# A minibinder against Pseudomonas NusB

The target is the transcription antitermination factor NusB from Pseudomonas, possibly a single domain of it: MNPRLAAARALAAVLAGKASLGSSLPPLLDKVEQRDRGLAQDLAFGTARWQPRLALIADKLLQKPFKAADRDVEALLLIGLYQLFYTRIPAHAAIGETVACVDKLKKPSLKGLLNAVLRNAQRDGEALIASLERDPVLHSAHPRWLQKALKAHWPEQWQAICAANNAHPPLILRVNRR

The starting binder has 68 residues: QEYFDLARLSPAELARKDEVYFSAEAMRIMGEKGIEFFESLGFRVLRLDGRPYSPDDRDAQTVRLVRR

Here is the predicted structure of the unmutated complex.
């Protein structure tokens, strides 16, 4: 199974409110070649980690939200956005390989939409991220209760902890070294 | 159940989640006290592969916080 497809099917169950990744991903990983299991795992969990931000970006790029029946294509979109913004995977591979997974979902009418949205994200993504980072909720970075707890336990490091948790995933993990 | 960035959750929302995520870089800054902190909130601190997280793991990007 393609690692992007496995990640998307696992994430679709999470988006539908039917499972956690801890329960949905392992059976799908068994269908992925061993050399690709790390990629599938990193795409699923990385996308889920950034899902609130990726969903806001997706909302700006979509004319209307995906229907509940299309959580699988929605998951592919979020995984595509994650690859474009938070990995070193070349954009043409991230878009092309993610869009190709729609063939396995038997939803050909949505393949063109996914391709167009991901290409718009490649073109406009830095500006969209910059505009969302000026959003007061996203800019504040952390809820007040967490800031207070971190400040109480790490009085000299709490700002660095918050900054690290808000940062892009570091490129030290070579998820694009397939 | 949904996986969300811990930074976006209220205490009430966090209490309802079985699994959330946190930055491995942030965990390295927090050290072993960070593991104890999240354990005191009712979470196990795991790598993506389900093994216990260690701050010495230089390659990790994301930590799983899994409710006990």
């Amino acid at each position: 199974m393609n690692p992007r497809l496995a990640a998307a099917r696992a994430l679709a169950a999470v988006l539908a409110g039917k499972a956690s990744l801890g329960s949905s991903l392992p059976p799908l990983l068994d269908k992925v070649e061993q050399r690709d299991r790390g990629l599938a795992q990193d795409l699923a969990f990385g996308t889920a980690r950034w899902q609130p931000r990726l969903a806001l970006i997706a909302d700006k790029l979509l004319q209307k939200p995906f229907k509940a029946a299309d959580r699988d294509v929605e998951a592919l979109l979020l995984i595509g956005l994650y690859q474009l913004f938070y990995t070193r995977i070349p954009a043409h591979a991230a878009i092309g390989e993610t869009v190709a997974c729609v063939d396995k979902l038997k939803k050909p009418s949505l393949k063109g939409l996914l391709n167009a949205v991901l290409r718009n994200a490649q073109r406009d993504g830095e500006a969209l991220i910059a505009s969302l980072e000026r959003d007061p909720v996203l800019h504040s970075a952390h809820p007040r209760w967490l800031q207070k707890a971190l400040k109480a336990h790490w009085p000299e490091q709490w700002q660095a902890i918050c900054a690290a948790n808000n940062a892009h995933p570091p490129l030290i993990l070579r998820v694009n070294r397939r | 159940q949904e996986y969300f960035d811990l930074a976006r959750l209220s205490p009430a929302e966090l209490a309802r989640k079985d699994e959330v995520y946190f930055s491995a870089e942030a965990m390295r800054i927090m050290g072993e006290k960070g593991i104890e902190f999240f354990e005191s909130l009712g979470f196990r601190v795991l790598r993506l592969d389900g093994r216990p997280y260690s701050p010495d793991d230089r390659d990790a990007q994301t930590v799983r916080l899994v409710r006990r």

The site is largely helical. The binder's amino-terminal end lies against target F45, A48, H142, W145 and L146, while its third and fourth helices cover a stretch from target A149 to N165. All structures and binding outcomes here come from computation, not measurement.

Each mutant is compared with the template, the best design up to that point.

## Helices along target W145 to N165

Does I29L with D59L give the binder better affinity than the starting template has? No, predicted affinity is about equal, and the template stays. In the third helix, leucine keeps isoleucine's contacts with target A160 and I161 but loses Q157, while binder F4 picks up target V14. Loop position 59 has no steady contact either way. Similar nonpolar side chains seem interchangeable at 29.

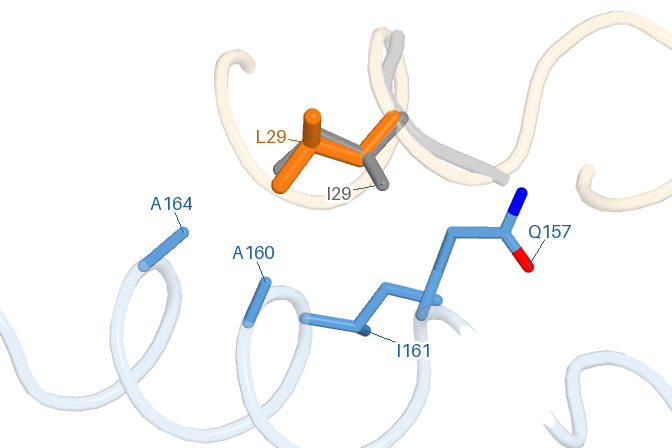
I29L beside target Q157, A160, I161 and A164, with the old side chain gray, the new one orange and the target's residues blue. The close-ups each come from a single predicted structure, whose polar contacts are dashed; the text counts only contacts that most of the models share.

True or false: L6I with K17R weakens binding. False, binding is predicted to strengthen, and both mutations enter the template. First-helix residue 6 moves from target L146 to W145, while loop residue 17 stays without a steady partner. Binder D5 gains a salt bridge with target R49, and binder Y3 and F37 reach target P52 and L150, respectively. Isoleucine's branching may seat the helix better, though neither mutation is tested alone.

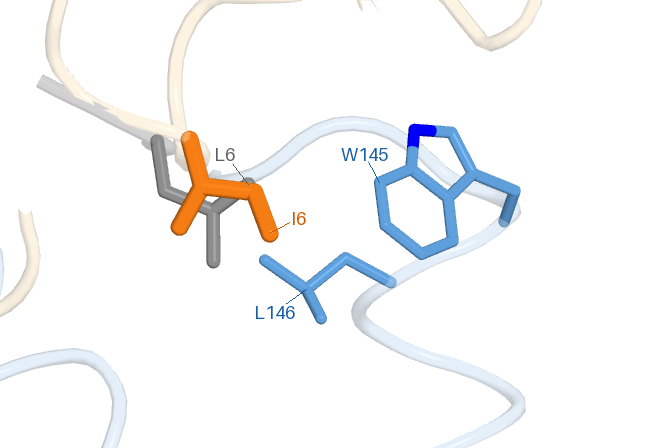
L6I with target W145 and L146.

Would M30I with K33Y disrupt binding? Yes, severely in the prediction, which finds no reliable bound arrangement. In the template, third-helix M30 lies against target W154 and I161 and hydrogen-bonds to W154 through its backbone. Fourth-helix K33 also rests on W154 and bonds to the backbone of target H153. Both are flexible and unbranched, so stiffer replacements may fit poorly around the tryptophan.

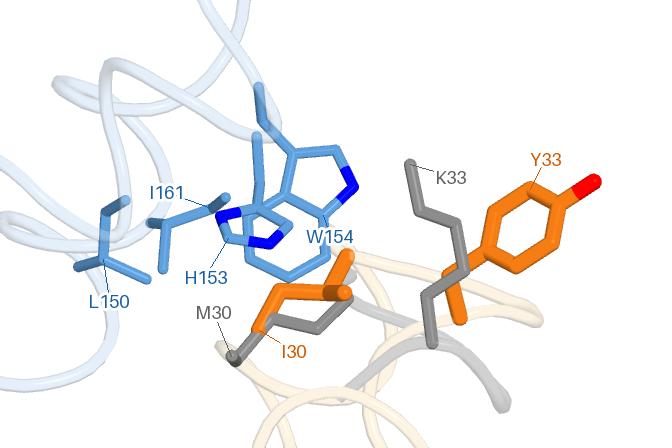
M30I and K33Y near target L150, H153, W154 and I161.

Does I6R with F37H improve affinity? No, modelled affinity is far poorer, and no trustworthy complex emerges. Binder I6 had touched target W145, and F37, in the fourth helix, had covered target L146, A149, L150, H153 and W154. Putting a charge and a polar ring on these largely nonpolar surfaces is probably costly, though either could dominate.

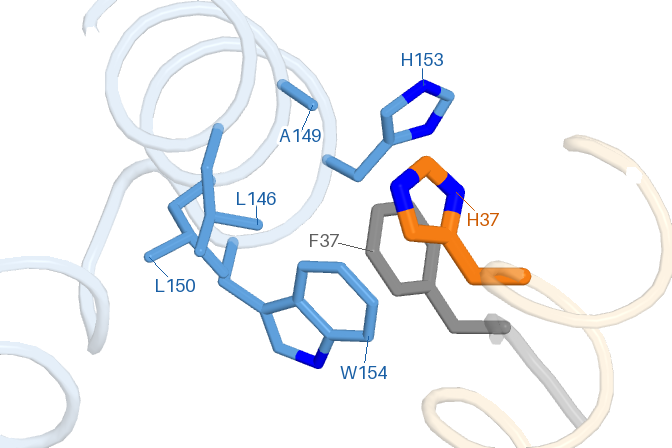
F37H among target L146, A149, L150, H153 and W154.

True or false: S23D with M30Y makes a weaker binder. True, it is predicted to be much weaker, with its placement uncertain. S23, in the binder's first strand, had hydrogen-bonded to the backbone of target A164 and, through its own backbone, to N165. Aspartate lacks serine's hydroxyl donor and brings a charge, while tyrosine may crowd the space M30 fills between target W154 and I161.

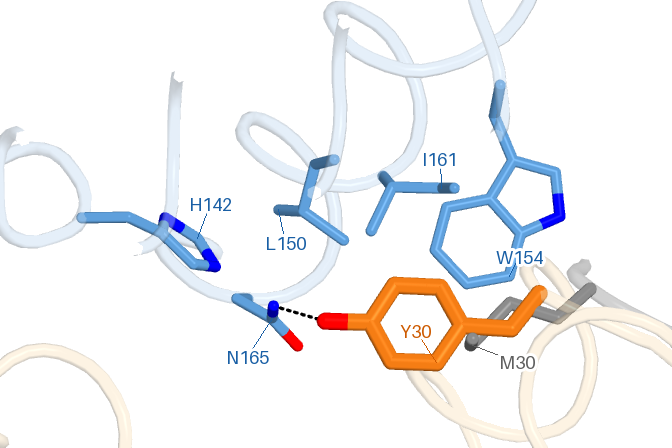
M30Y near target L150, W154, I161 and N165.

## The first strand and the amino-terminal end

Would E19R with Y21W disrupt binding? No, computed binding looks undisturbed, and the template is kept. Both positions lie in the first strand. Residue 19 loses its hydrogen bond to the backbone of target G22, and the ring at 21 leaves target F45, A48 and R49 for P169 and P170. The binder shifts and sheds several other contacts, which tryptophan's packing against the prolines may offset.

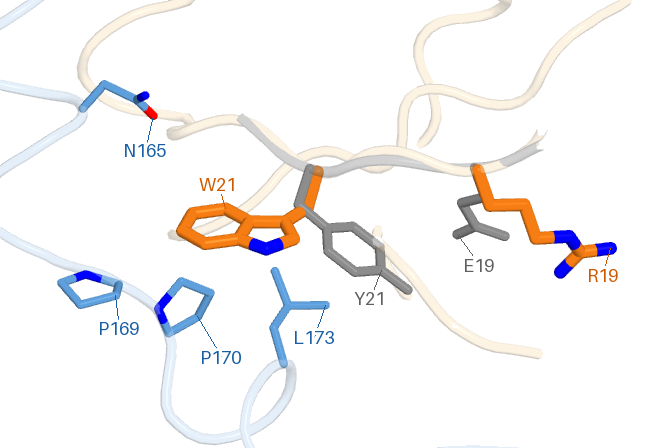
Y21W and E19R with target N165, P169, P170 and L173, the old binder overlaid on the new pose.

Does A7V with E19D raise affinity? No, the model gives poorer affinity. Valine in the first helix touches only target H142, as alanine did, and the shorter aspartate loses the bond to target G22. The binder moves, giving up its contacts with target P52 and W145 at positions 3 and 6, and the D5 salt bridge. E19R also lost the G22 bond without a net penalty, so that loss seems an incomplete explanation.

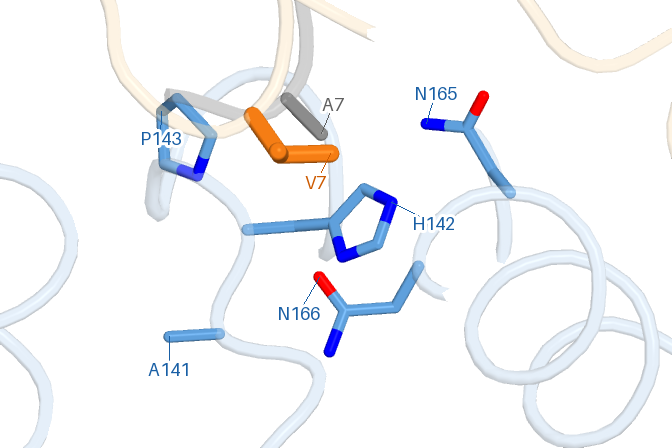
A7V near target A141, H142 and P143, with the old binder superimposed on the new pose.

True or false: E2N with R8F weakens the binder's hold. False, the predicted hold is stronger, and both mutations are carried forward. First-helix R8 only grazed target S140 and N166, whereas phenylalanine settles against target V14, A48 and Q51. Loop residue 2 loses a faint contact with Q51. The binder shifts and drops the same three contacts as the previous mutant, so burying the ring plausibly outweighs those losses.

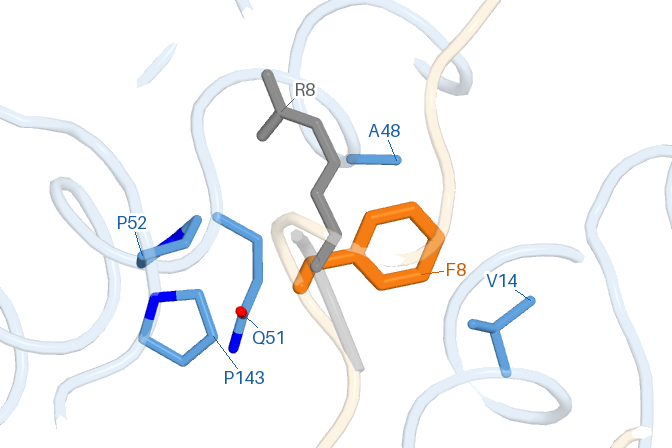
R8F with target V14, A48 and Q51, the old binder laid over the new pose.

Would R16L with F22S disrupt binding? Yes, the modelled loss is large. In the second helix, residue 16 trades a hydrogen bond to the backbone of target G17 for packing against A19 and S20. In the first strand, serine hydrogen-bonds to target N165 where phenylalanine had leaned on it, and the binder repositions. A small polar group may be poor compensation for the ring, which could also support the binder's fold.

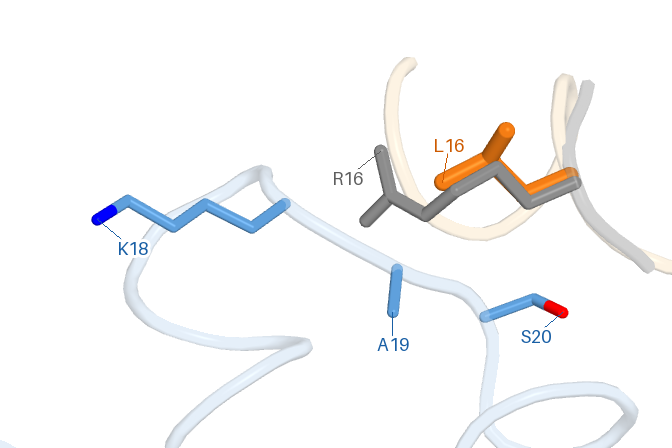
R16L beside target K18, A19 and S20, with the old binder overlaid on the new pose.

Does F4L with R16H bring better affinity? No, expected affinity is about the same, so neither is kept. First-helix F4 had only brushed target N165, while leucine meets H142 and P143. Histidine 16 rests on target S20. The shifted binder adds contacts with target V14, F45 and A48 for no net benefit. The G17 bond disappears here too, which suggests it is dispensable and casts suspicion on F22S in the previous mutant.

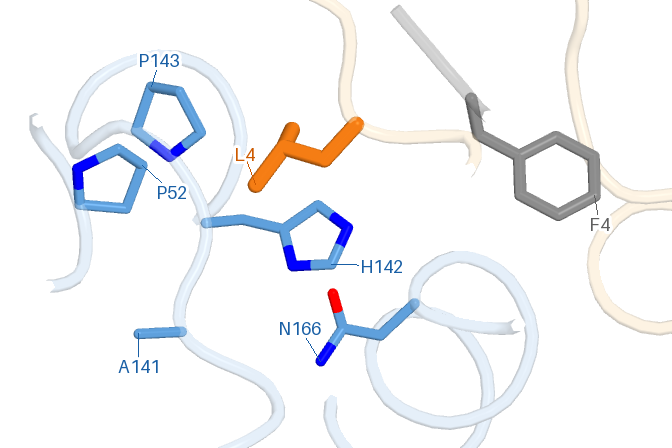
F4L near target H142 and P143, with the old binder superimposed on the new pose.

## Helix flanks and the surface around target H142

True or false: L9M with G34M weakens binding. True, predicted binding is far weaker. Loop residue 9 keeps its backbone hydrogen bond to target W145, and fourth-helix residue 34 still only skims target W154. The binder shifts, and its F37 exchanges target L146 for L150. These small contact changes do not explain so large a drop.

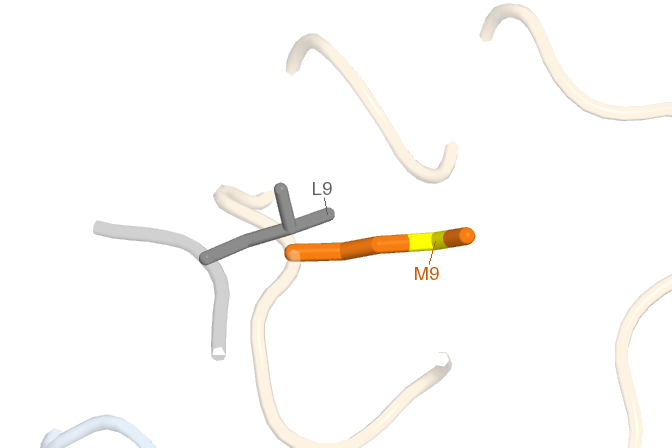
L9M, with no target residue close enough to be drawn.

Would A26Y with Q61R disrupt binding? Yes, predicted binding suffers greatly, and no dependable complex forms. Binder A26 had sat against target I161 and N165, while loop residue Q61 scarcely reached target P169. Where the third helix approaches closely enough for a methyl group to touch, a tyrosine ring probably has no room.

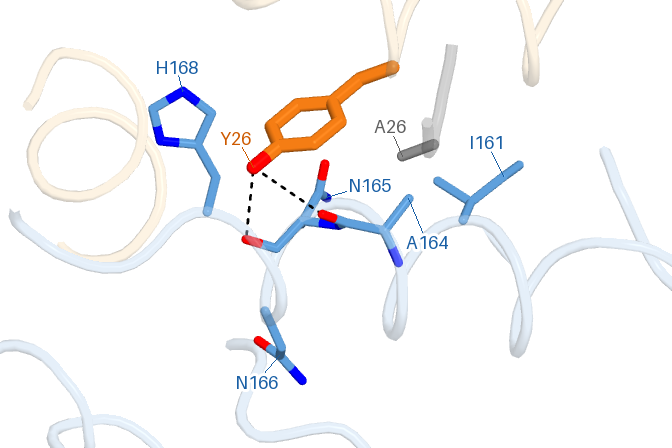
A26Y among target I161, A164, N165, N166 and H168.

Does A7L with Q61R give better affinity than the template has? Yes, far better in the prediction, and both join the template. Alanine 7 made only glancing contacts, but leucine nestles against target R49, P52, H142 and P143. Arginine 61 lies on target P170. Binder N2, F4 and D5 gain target F45, N166 and S20, respectively, though binder F37 loses target L146. Leucine seems to fill a space that the shorter valine did not, but Q61R may share the credit. Its presence here also points to A26Y as the previous mutant's problem.

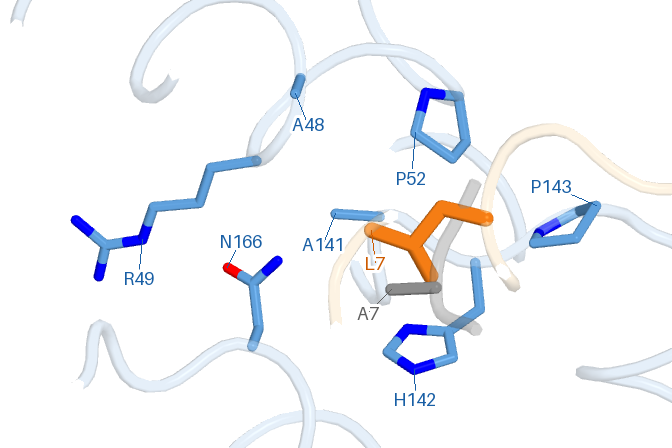
A7L with target R49, P52, H142 and P143.

True or false: L7F with F37R makes the binder weaker. True, it is computed to be much weaker. Phenylalanine 7 keeps target R49 and H142 but exchanges P52 and P143 for L146 and N165. Arginine 37 keeps target H153 and W154 but loses A149. The binder moves, and its N2 and Y3 lose contacts. The ring may be too bulky at 7, and, as with histidine, a polar residue may suit 37 poorly.

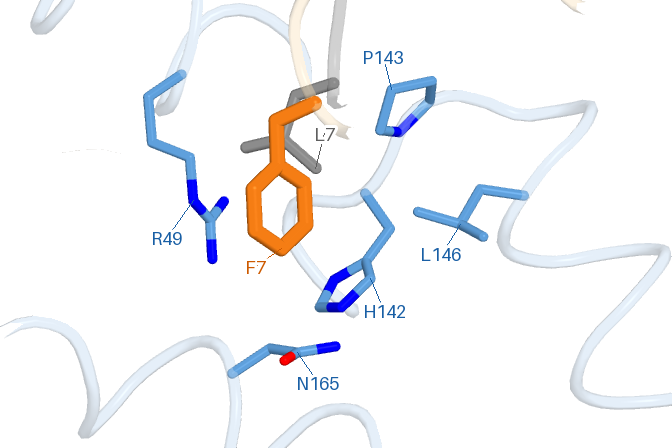
L7F near target R49, H142, L146 and N165, the old binder laid over the new pose.

Would F8W with S23P disrupt binding? Yes, the predicted disruption is large. Tryptophan keeps phenylalanine's contacts with target V14, L15, A48 and Q51 and adds a hydrogen bond to the A48 backbone. Proline touches target N165 and H168 but loses both of serine's hydrogen bonds. The binder shifts, again costing contacts at its N2 and Y3. Proline has neither a hydroxyl nor a backbone NH, making it the likelier cause, although tryptophan's bulk could contribute.

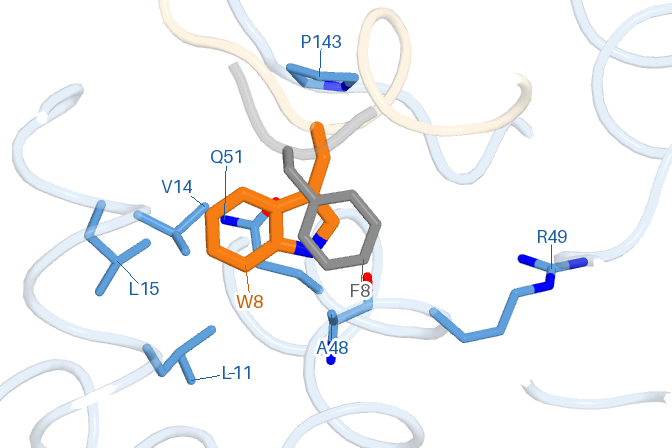
F8W among target V14, L15, A48 and Q51, with the old binder overlaid on the new pose.

## What NusB asks of a binder

The best design overall carries E2N, L6I, A7L, R8F, K17R and Q61R. It is predicted to bind far better than the start, with a confidently modelled interface.

Its sequence is: QNYFDILFLSPAELARRDEVYFSAEAMRIMGEKGIEFFESLGFRVLRLDGRPYSPDDRDARTVRLVRR

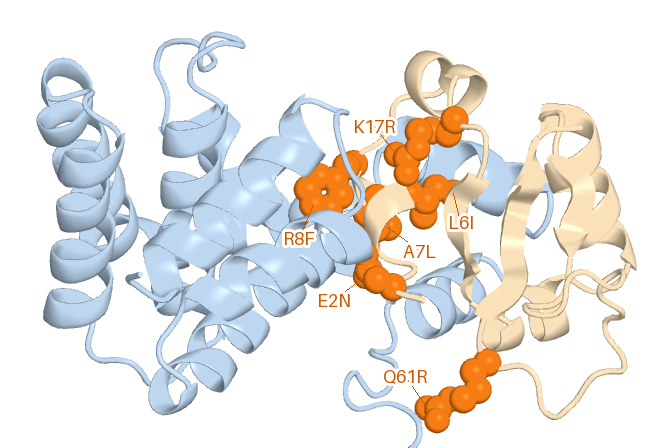
The whole final complex, with the target pale blue, the binder pale orange and the side chains that differ from the start as orange spheres.

Because mutations come in pairs, preferences at single positions are inferences. The predictions favor a nonpolar face on the binder's first helix: isoleucine at 6 near target L146, leucine at 7 against target R49, P52, H142 and P143, and phenylalanine at 8 against target V14, L15, A48 and Q51.

Around target N165 and I161, they favor phenylalanine at binder position 22, a hydrogen-bonding serine at 23, a small alanine at 26 and either isoleucine or leucine at 29. Around target W154, they favor flexible M30 and K33 beside the nonpolar ring of F37.

They argue against polar or charged residues at binder positions 6 and 37, aspartate or proline at 23, rings at 7 and 26, and branched or aromatic replacements at 30. Extra contacts alone are no guarantee: the favored designs fill nonpolar space while keeping the hydrogen bonds to target W145, W154, A164 and N165.